The starting design is a nanobody that sits against a helix-hairpin-helix domain-containing protein from Paraglaciecola, with CDR3 running along an extended stretch of the target and CDR1 and CDR2 resting on a short helix. The structures are predictions, and every verdict on binding comes from scoring their interfaces, not from measurement.

Target: MMNKYTVAFLFSLSSLLFLPSFLHAAPVKNEASQVKTVKVNINTAHLEELILLPGIGAKKAQSIIEYRTKNGKFKSLNELTEVKGIGSKMLQKLEGRIKLN

Starting nanobody: QVQLQESGGGLVQAGGSLRLSCAASGSTLPIYAAGWYRQAPGKQRELVAAIVDEGNIIYANSVKGRFTISRDNAANTVYLQMNSLKPEDTAVYYCNVIYLPPGGGLLVYWGQGTQVTVSS

Structure prediction before any mutation:
């Protein structure tokens, strides 16, 4: 015959049995998914990729696209200095952040 | 190590608003660029909005006038305010953060993604 104390004990035990599962199911992941070191391919990159280059805004990025459309793929990194608004100082800032292939 | 904490996603009715946040920690470099991408089931991931350096902002045409990207440099946090939401905006939204290391390249970090569901 169950009395009020037996019923109260059973409810308390049920609550205790759920706590470990609840805490185990609640971890929050804050980790970045991966690290990539990326260079921008100036022969294939779209506008939104080209503007990631330091000193390359929308105008210069469009000029890069126009140049390679008219003249073909860049054959050297120095050829970037043929693009309007890109001089040797800017090419130095781009060094190590761009590729042809 | 760099960690990105994305928040602000969820379920919302069409016409509603959500604000996504992406807080970056663990780098000594300032954020150079950040963006939000989204991927709907069966579709390729697409750029939604990006902010590059101090002034270059890009939006996908489908979100112009409805979405606003911004950042708080002191908090290392990037935001996407999404207004006038449509069922077509339903996707997993990924934060991306980019650093310029002195040795070259771009350091690119991705968040885990946050679900946005817009019901009719």
């Amino acid at each position: 015959m169950m009395n009020k104390y037996t019923v109260a004990f059973l409810f308390s035990l049920s609550s205790l049995l759920f706590l470990p599962s609840f805490l185990h199911a609640a971890p929050v992941k804050n980790e970045a998914s991966q690290v990539k070191t990326v260079k921008v391919n100036i022969n294939t990159a779209h506008l939104e990729e080209l503007i990631l280059l330091p000193g390359i805004g929308a105008k210069k990025a469009q000029s890069i696209i126009e140049y390679r459309t008219k003249n073909g793929k860049f054959k050297s990194l120095n050829e970037l200095t043929e693009v309007k608004g890109i001089g040797s100082k800017m090419l130095q800032k781009l060094e190590g952040r761009i590729k042809l292939n | 190590q760099v960690q990105l904490q994305e928040s602000g996603g969820g379920l919302v009715q069409a016409g509603g608003s959500l604000r996504l946040s992406c807080a970056a920690s663990g780098s000594t470099l300032p954020i150079y660029a950040a963006g939000w991408y989204r991927q709907a089931p069966g579709k390729q991931r697409e750029l939604v909005a990006a902010i590059v350096d101090e002034g270059n902002i890009i939006y996908a045409n489908s979100v112009k006038g409805r979405f606003t990207i911004s950042r708080d440099n002191a908090a290392n946090t990037v935001y996407l305010q999404m207004n006038s939401l449509k069922p077509e905006d339903t996707a997993v939204y990924y934060c991306n953060v980019i650093y310029l290391p002195p040795g070259g390249g771009l350091l690119v970090y991705w968040g885990q993604g946050t679900q946005v569901t817009v019901s009719s």

Numbering is sequential along each chain, with no antibody scheme. The binder's Tyr32, Ile98 and Leu106 gather around target Leu52, while its Val52 and Ile58 meet target Ile51. Binder Leu100 lies against target Pro54 and Arg97, and the CDR3 backbone hydrogen-bonds to target Lys36, Val38, Gly96 and Arg97. Each candidate is made from and compared with the baseline, the best binder so far.

Changing Pro101 to Asp is predicted to be harmful. The backbone of this CDR3 proline hydrogen-bonds to target Arg97. Aspartate could in principle pair with that arginine, but the candidate cannot be placed reliably, which suggests that proline's rigidity matters more.

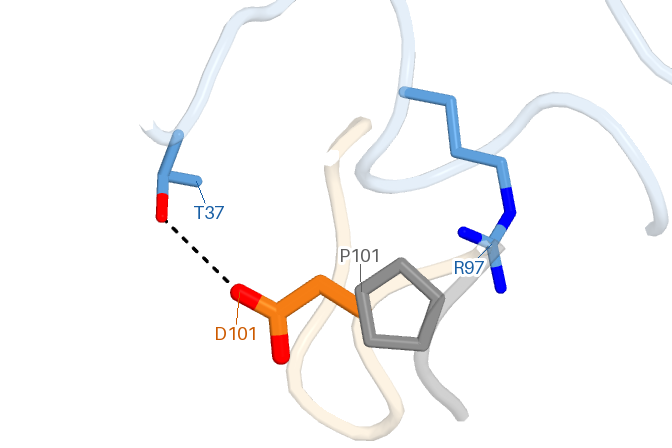
Pro101 to Asp, with the old side chain gray, the new one orange, and target Thr37 and Arg97 blue. These views use one predicted model apiece and draw its polar contacts as dashes; the text counts only contacts that most of the models share.

With Leu100 to Pro, the candidate scores far below the baseline. Leucine covers target Pro54 and Arg97, and no dependable binding mode emerges without it. Proline probably removes nonpolar reach and constrains the loop as well.

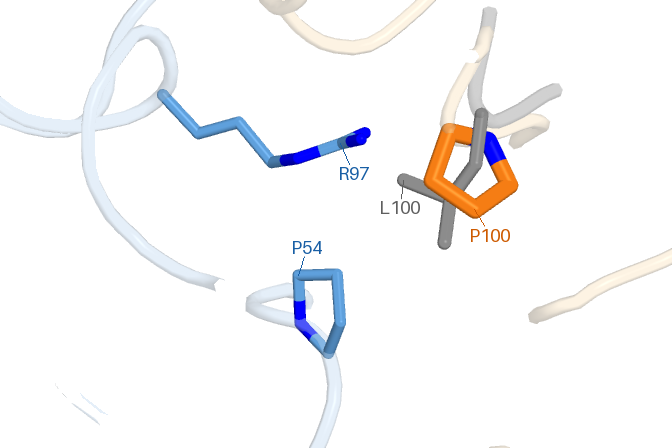
Leu100 to Pro beside target Pro54 and Arg97.

For Leu106 to Asn, the predicted effect is strongly negative. This CDR3 leucine touches target Leu52 and shares a main-chain hydrogen bond with target Val38. The new complex is uncertain, plausibly because a polar amide is costly to bury among nonpolar groups.

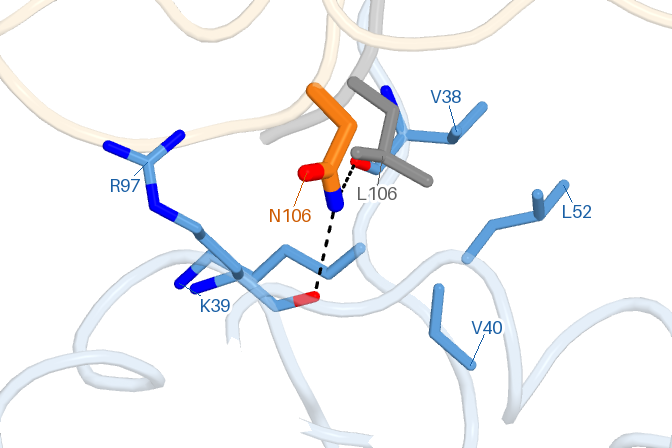
Leu106 to Asn near target Val38, Val40, Leu52 and Arg97.

Combining Tyr32 to Phe, Pro101 to Asp and Gly104 to Pro is predicted to be very harmful. Tyr32 hydrogen-bonds to the backbone of target Leu52 and Leu53, whereas Gly104 only grazes the target. With no trustworthy pose, the missing hydroxyl and the stiffer loop cannot be disentangled from the already unfavorable aspartate.

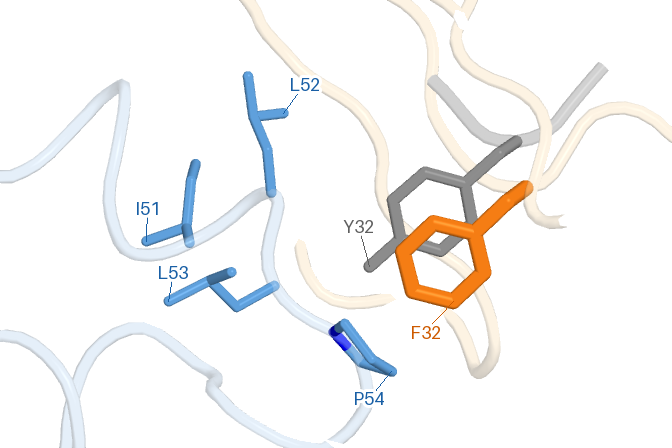
Tyr32 to Phe against target Ile51, Leu52, Leu53 and Pro54.

Leu106 to Val scores far below the baseline. As with asparagine, the binder's placement becomes doubtful. Nonpolar character alone seems insufficient, and valine may be too short to reach target Leu52 properly.

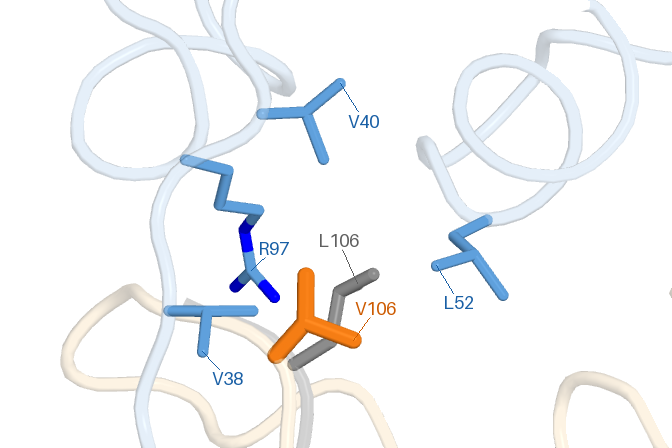
Leu106 to Val among target Val38, Val40, Leu52 and Arg97.

Together, Ala33 to Val, Leu100 to Val and Pro101 to Ile have a strongly negative predicted effect. They enlarge a residue that just brushes target Leu52, shorten the one on target Pro54 and replace the proline bonded to target Arg97. No reliable structure results, and no single change can be blamed.

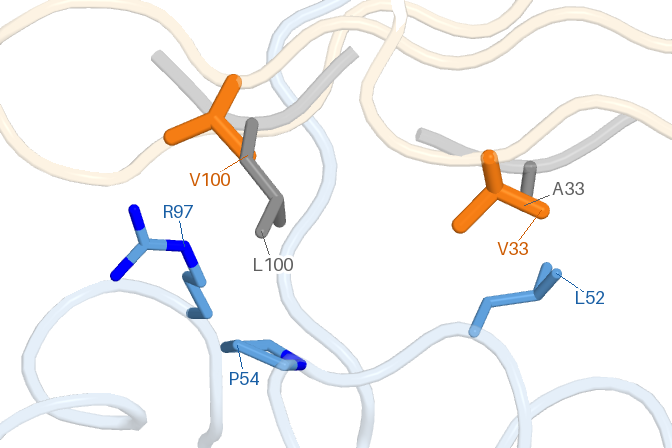
Leu100 to Val and Ala33 to Val, with target Leu52, Pro54 and Arg97.

Ile58 to Leu, in CDR2, is predicted to be helpful. Leucine keeps the contacts with target Glu48 and Ile51 and adds target Leu47, so moving the branch outward appears to fit the helix better. Although binder Val108 loses its main-chain bond to target Lys36, this candidate replaces the starting design as the baseline.

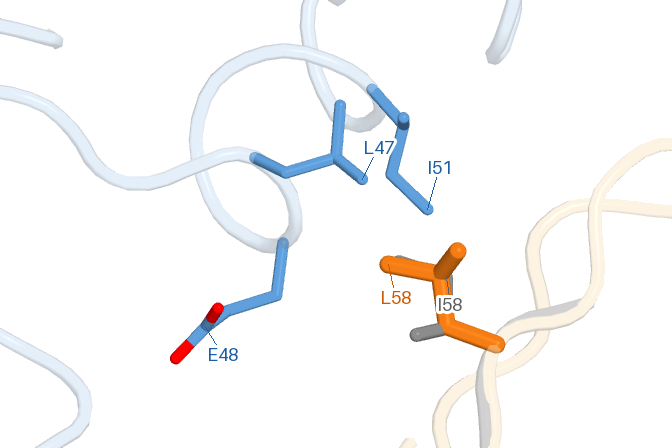
Ile58 to Leu at target Leu47, Glu48 and Ile51, with the old binder laid onto the new pose.

A candidate carrying Leu100 to Gly, Pro102 to Ile and Tyr109 to Phe scores far below the baseline. Phe109 extends its contact from target Val35 back to Ala32, but binder Gly100 and Ile102 make no lasting contact. The bonds from binder Pro101 and Gly105 to the target's Gly96–Arg97 segment also vanish. Losing leucine's support is a plausible cause, though it is not isolated here.

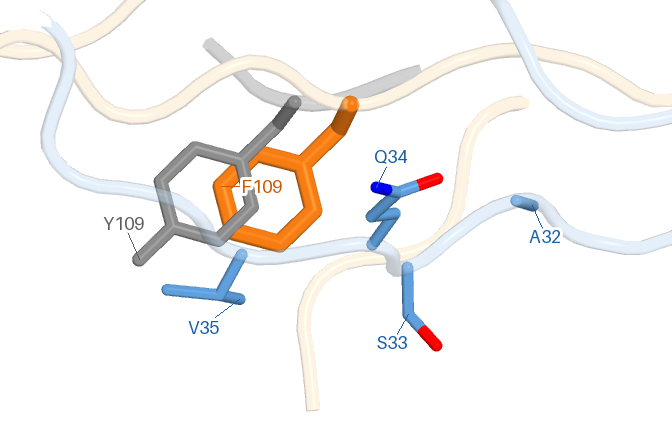
Tyr109 to Phe along target Ala32, Ser33, Gln34 and Val35.

The predicted effect of Asn56 to Thr is positive. This CDR2 position trades a hydrogen bond to the backbone of target Ala58 for contact with target Ile51, which probably suits threonine's methyl group. Binder Glu54 gains a bond to the backbone of target Gly55, and binder Val108 recovers its bond to target Lys36. The change is kept.

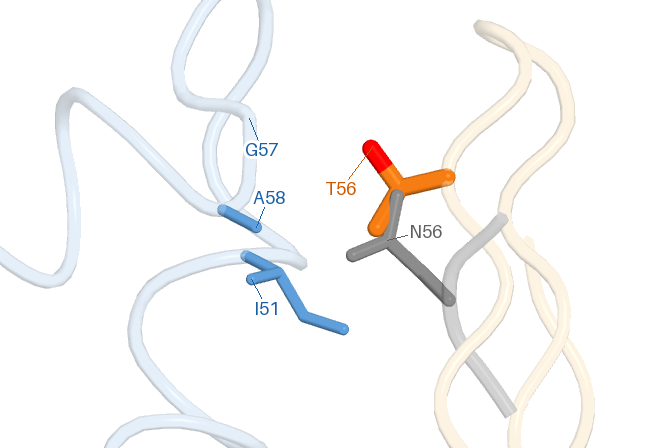
Asn56 to Thr near target Ile51, Gly57 and Ala58.

Gly105 to Met is predicted to be harmful. The glycine backbone bonds to target Gly96 and Arg97, whereas methionine lies on target Thr37, Val38 and Lys39. Binder Gly104 picks up a bond to the arginine, but binder Glu54 loses its bond to target Gly55. The added surface apparently does not repay the lost hydrogen bonds.

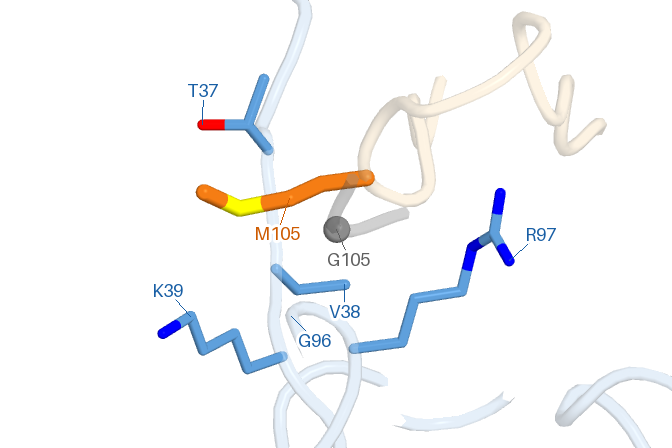
Gly105 to Met with target Thr37, Val38, Lys39, Gly96 and Arg97.

With Asn96 to Arg, Gly104 to Glu and Leu106 to Ile, the design scores below the baseline. Glu104 forms a salt bridge with target Lys39, and the new arginine remains peripheral. Ile106 retains the backbone bond to target Val38 but no longer packs against it. The pose shifts and framework contacts with target Leu23, Ala25 and Pro27 disappear, so the cause is hard to assign.

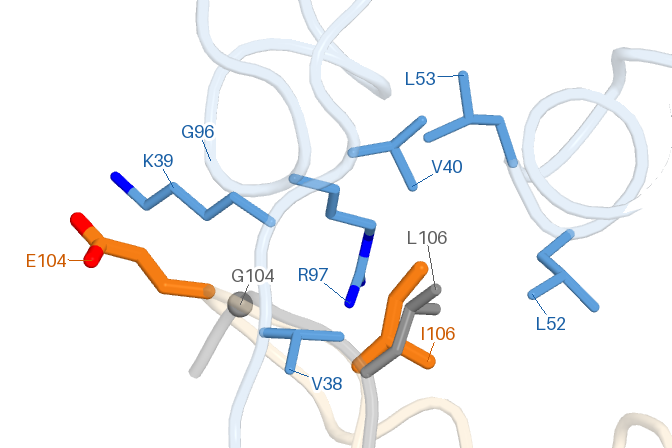
Leu106 to Ile and Gly104 to Glu near target Val38, Lys39, Leu52 and Gly96.

Val52 to Leu, Pro101 to Trp and Tyr109 to Asn are jointly predicted to be very harmful. The original residues meet target Ile51, Arg97 and Val35, respectively. The candidate has no convincing placement, as with the earlier replacements of Pro101, although any of the changes may contribute.

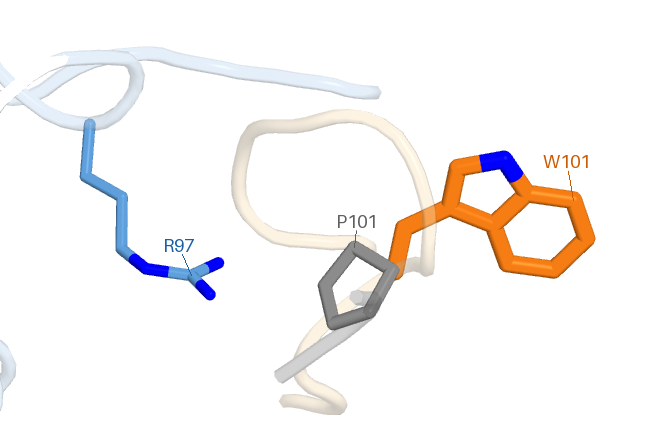
Pro101 to Trp beside target Arg97, with the variant laid onto the earlier design's pose.

Leu29 to Ser, in CDR1, scores above the baseline and is carried forward. Neither residue touches the target consistently, so the contacts do not explain the gain.

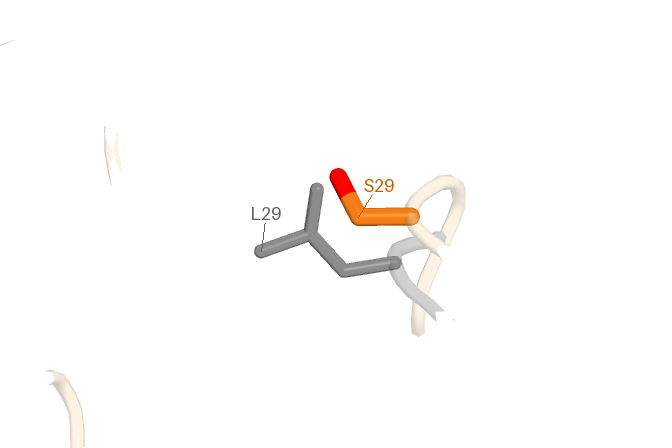
Leu29 to Ser, with no target residue close enough to draw.

For Gly105 to Trp, the predicted effect is strongly negative. Like methionine, tryptophan rests on target Thr37 through Lys39 and gives up glycine's bonds, while binder Gly104 bonds to target Arg97. Now binder Pro101 also loses that arginine, and binder Leu100 leaves target Pro54. Greater bulk seems to disturb more of the loop.

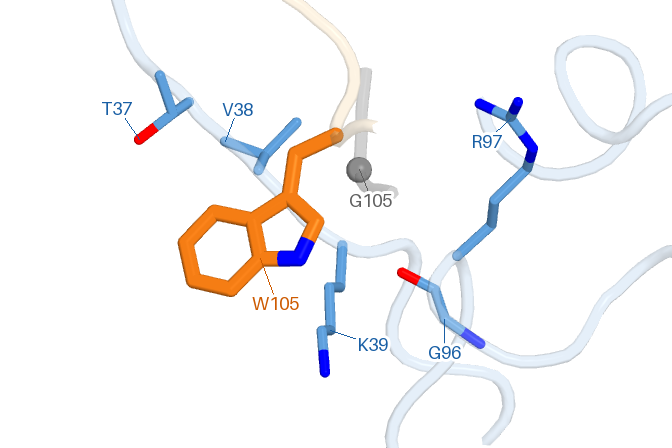
Gly105 to Trp with target Thr37, Val38, Lys39, Gly96 and Arg97.

Glu54 to Pro is predicted to be harmless, but brings no gain and is not kept. The glutamate touches target Pro54 and bonds to target Gly55, while its replacement has no stable partner. A new contact between binder Val52 and target Leu52 may compensate.

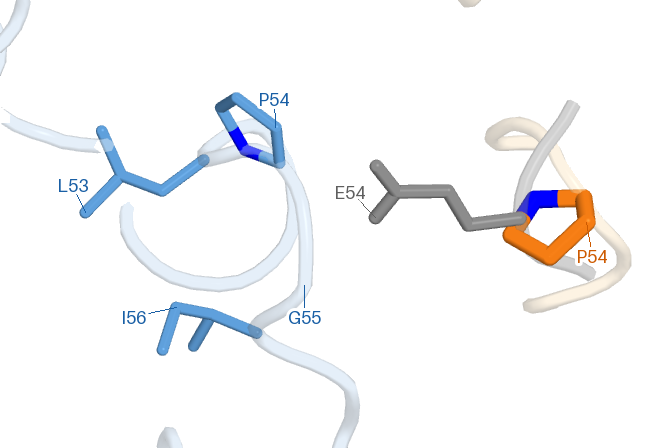
Binder Glu54 to Pro opposite target Leu53, Pro54, Gly55 and Ile56.

Leu107 to Val scores about level with the baseline, which stands. Leucine leans on target Thr37 and valine only skims it, suggesting that this contact contributes little.

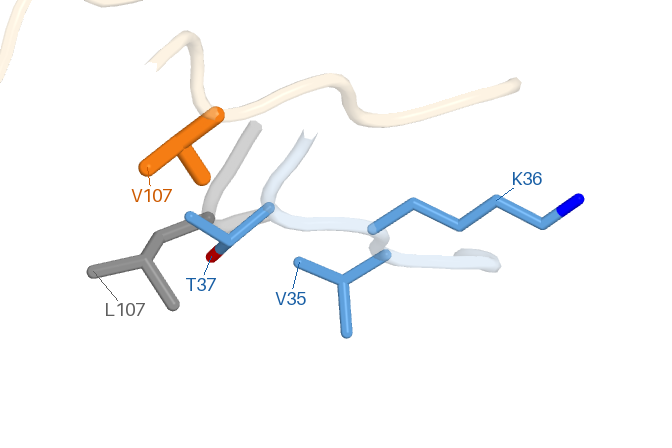
Leu107 to Val beside target Val35, Lys36 and Thr37.

The combination of Tyr32 to Asn, Glu54 to Pro and Leu58 to Ile is predicted to be very harmful. Asn32 keeps a hydrogen bond to the backbone of target Leu52 but loses tyrosine's packing there. Ile58 no longer reaches target Leu47, and binder Thr56 and Trp110 part from target Ile51 and Leu23, respectively. Since the proline alone is neutral, suspicion falls on the other two changes.

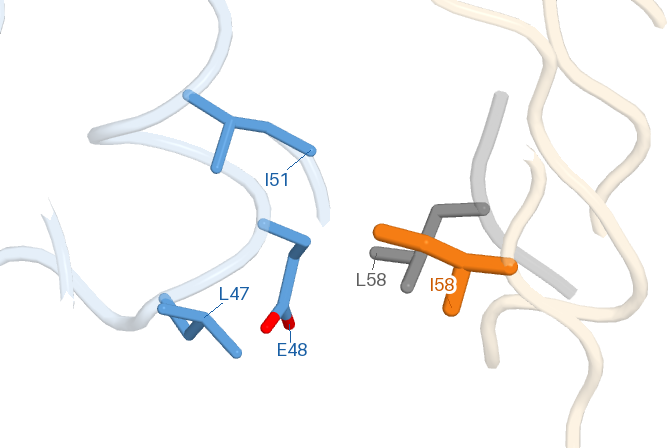
Leu58 to Ile at target Leu47, Glu48 and Ile51.

With Tyr32 to Trp, Ile98 to Val and Leu106 to Phe, the candidate scores above the baseline and replaces it. Trp32 keeps the bond to the backbone of target Leu52 and rests on target Pro54, while Val98 still touches that leucine. Phe106 preserves the main-chain bond to target Val38 and reaches target Val40, Leu52, Leu53 and Arg97. Fuller coverage by the larger rings probably outweighs the lost bond between binder Val108 and target Lys36, but the credit belongs to the changes as a set.

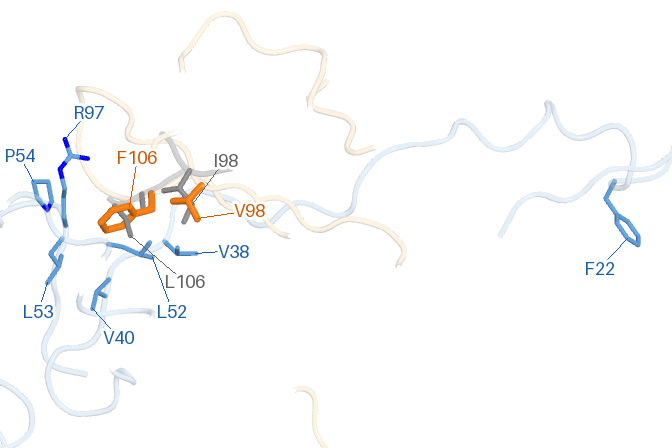
Leu106 to Phe and Ile98 to Val among target Val38, Val40, Leu52, Leu53 and Arg97.

This design is the best overall, and its predicted interface is confident and scores far above the start. It carries Leu29 to Ser, Tyr32 to Trp, Asn56 to Thr, Ile58 to Leu, Ile98 to Val and Leu106 to Phe.

Final nanobody: QVQLQESGGGLVQAGGSLRLSCAASGSTSPIWAAGWYRQAPGKQRELVAAIVDEGTILYANSVKGRFTISRDNAANTVYLQMNSLKPEDTAVYYCNVVYLPPGGGFLVYWGQGTQVTVSS

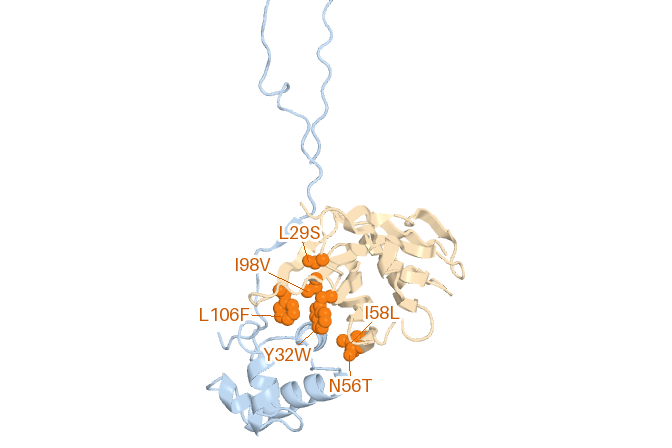
The whole final complex, with the target pale blue, the binder pale orange and the side chains that differ from the start as orange spheres.

The predictions favor a binder that covers the nonpolar surface around target Ile51, Leu52 and Pro54 while its CDR3 backbone bonds to target Val38, Gly96 and Arg97. On the binder, that means a nonpolar side chain with enough reach at 106 (Leu, or Phe alongside Trp32 and Val98), an aromatic hydrogen-bond donor at 32, and Thr56 and Leu58 against the helix. Binder Leu100, Pro101 and Gly105 are best retained, apparently for packing, loop shape and close backbone approach. Ser29 is favored for reasons the contacts leave open, and binder positions 54 and 107 tolerate the changes tried. The predictions argue against short or polar residues at 106, bulk at 105, and gaining peripheral contacts at the expense of the backbone bonds to target Gly96 and Arg97.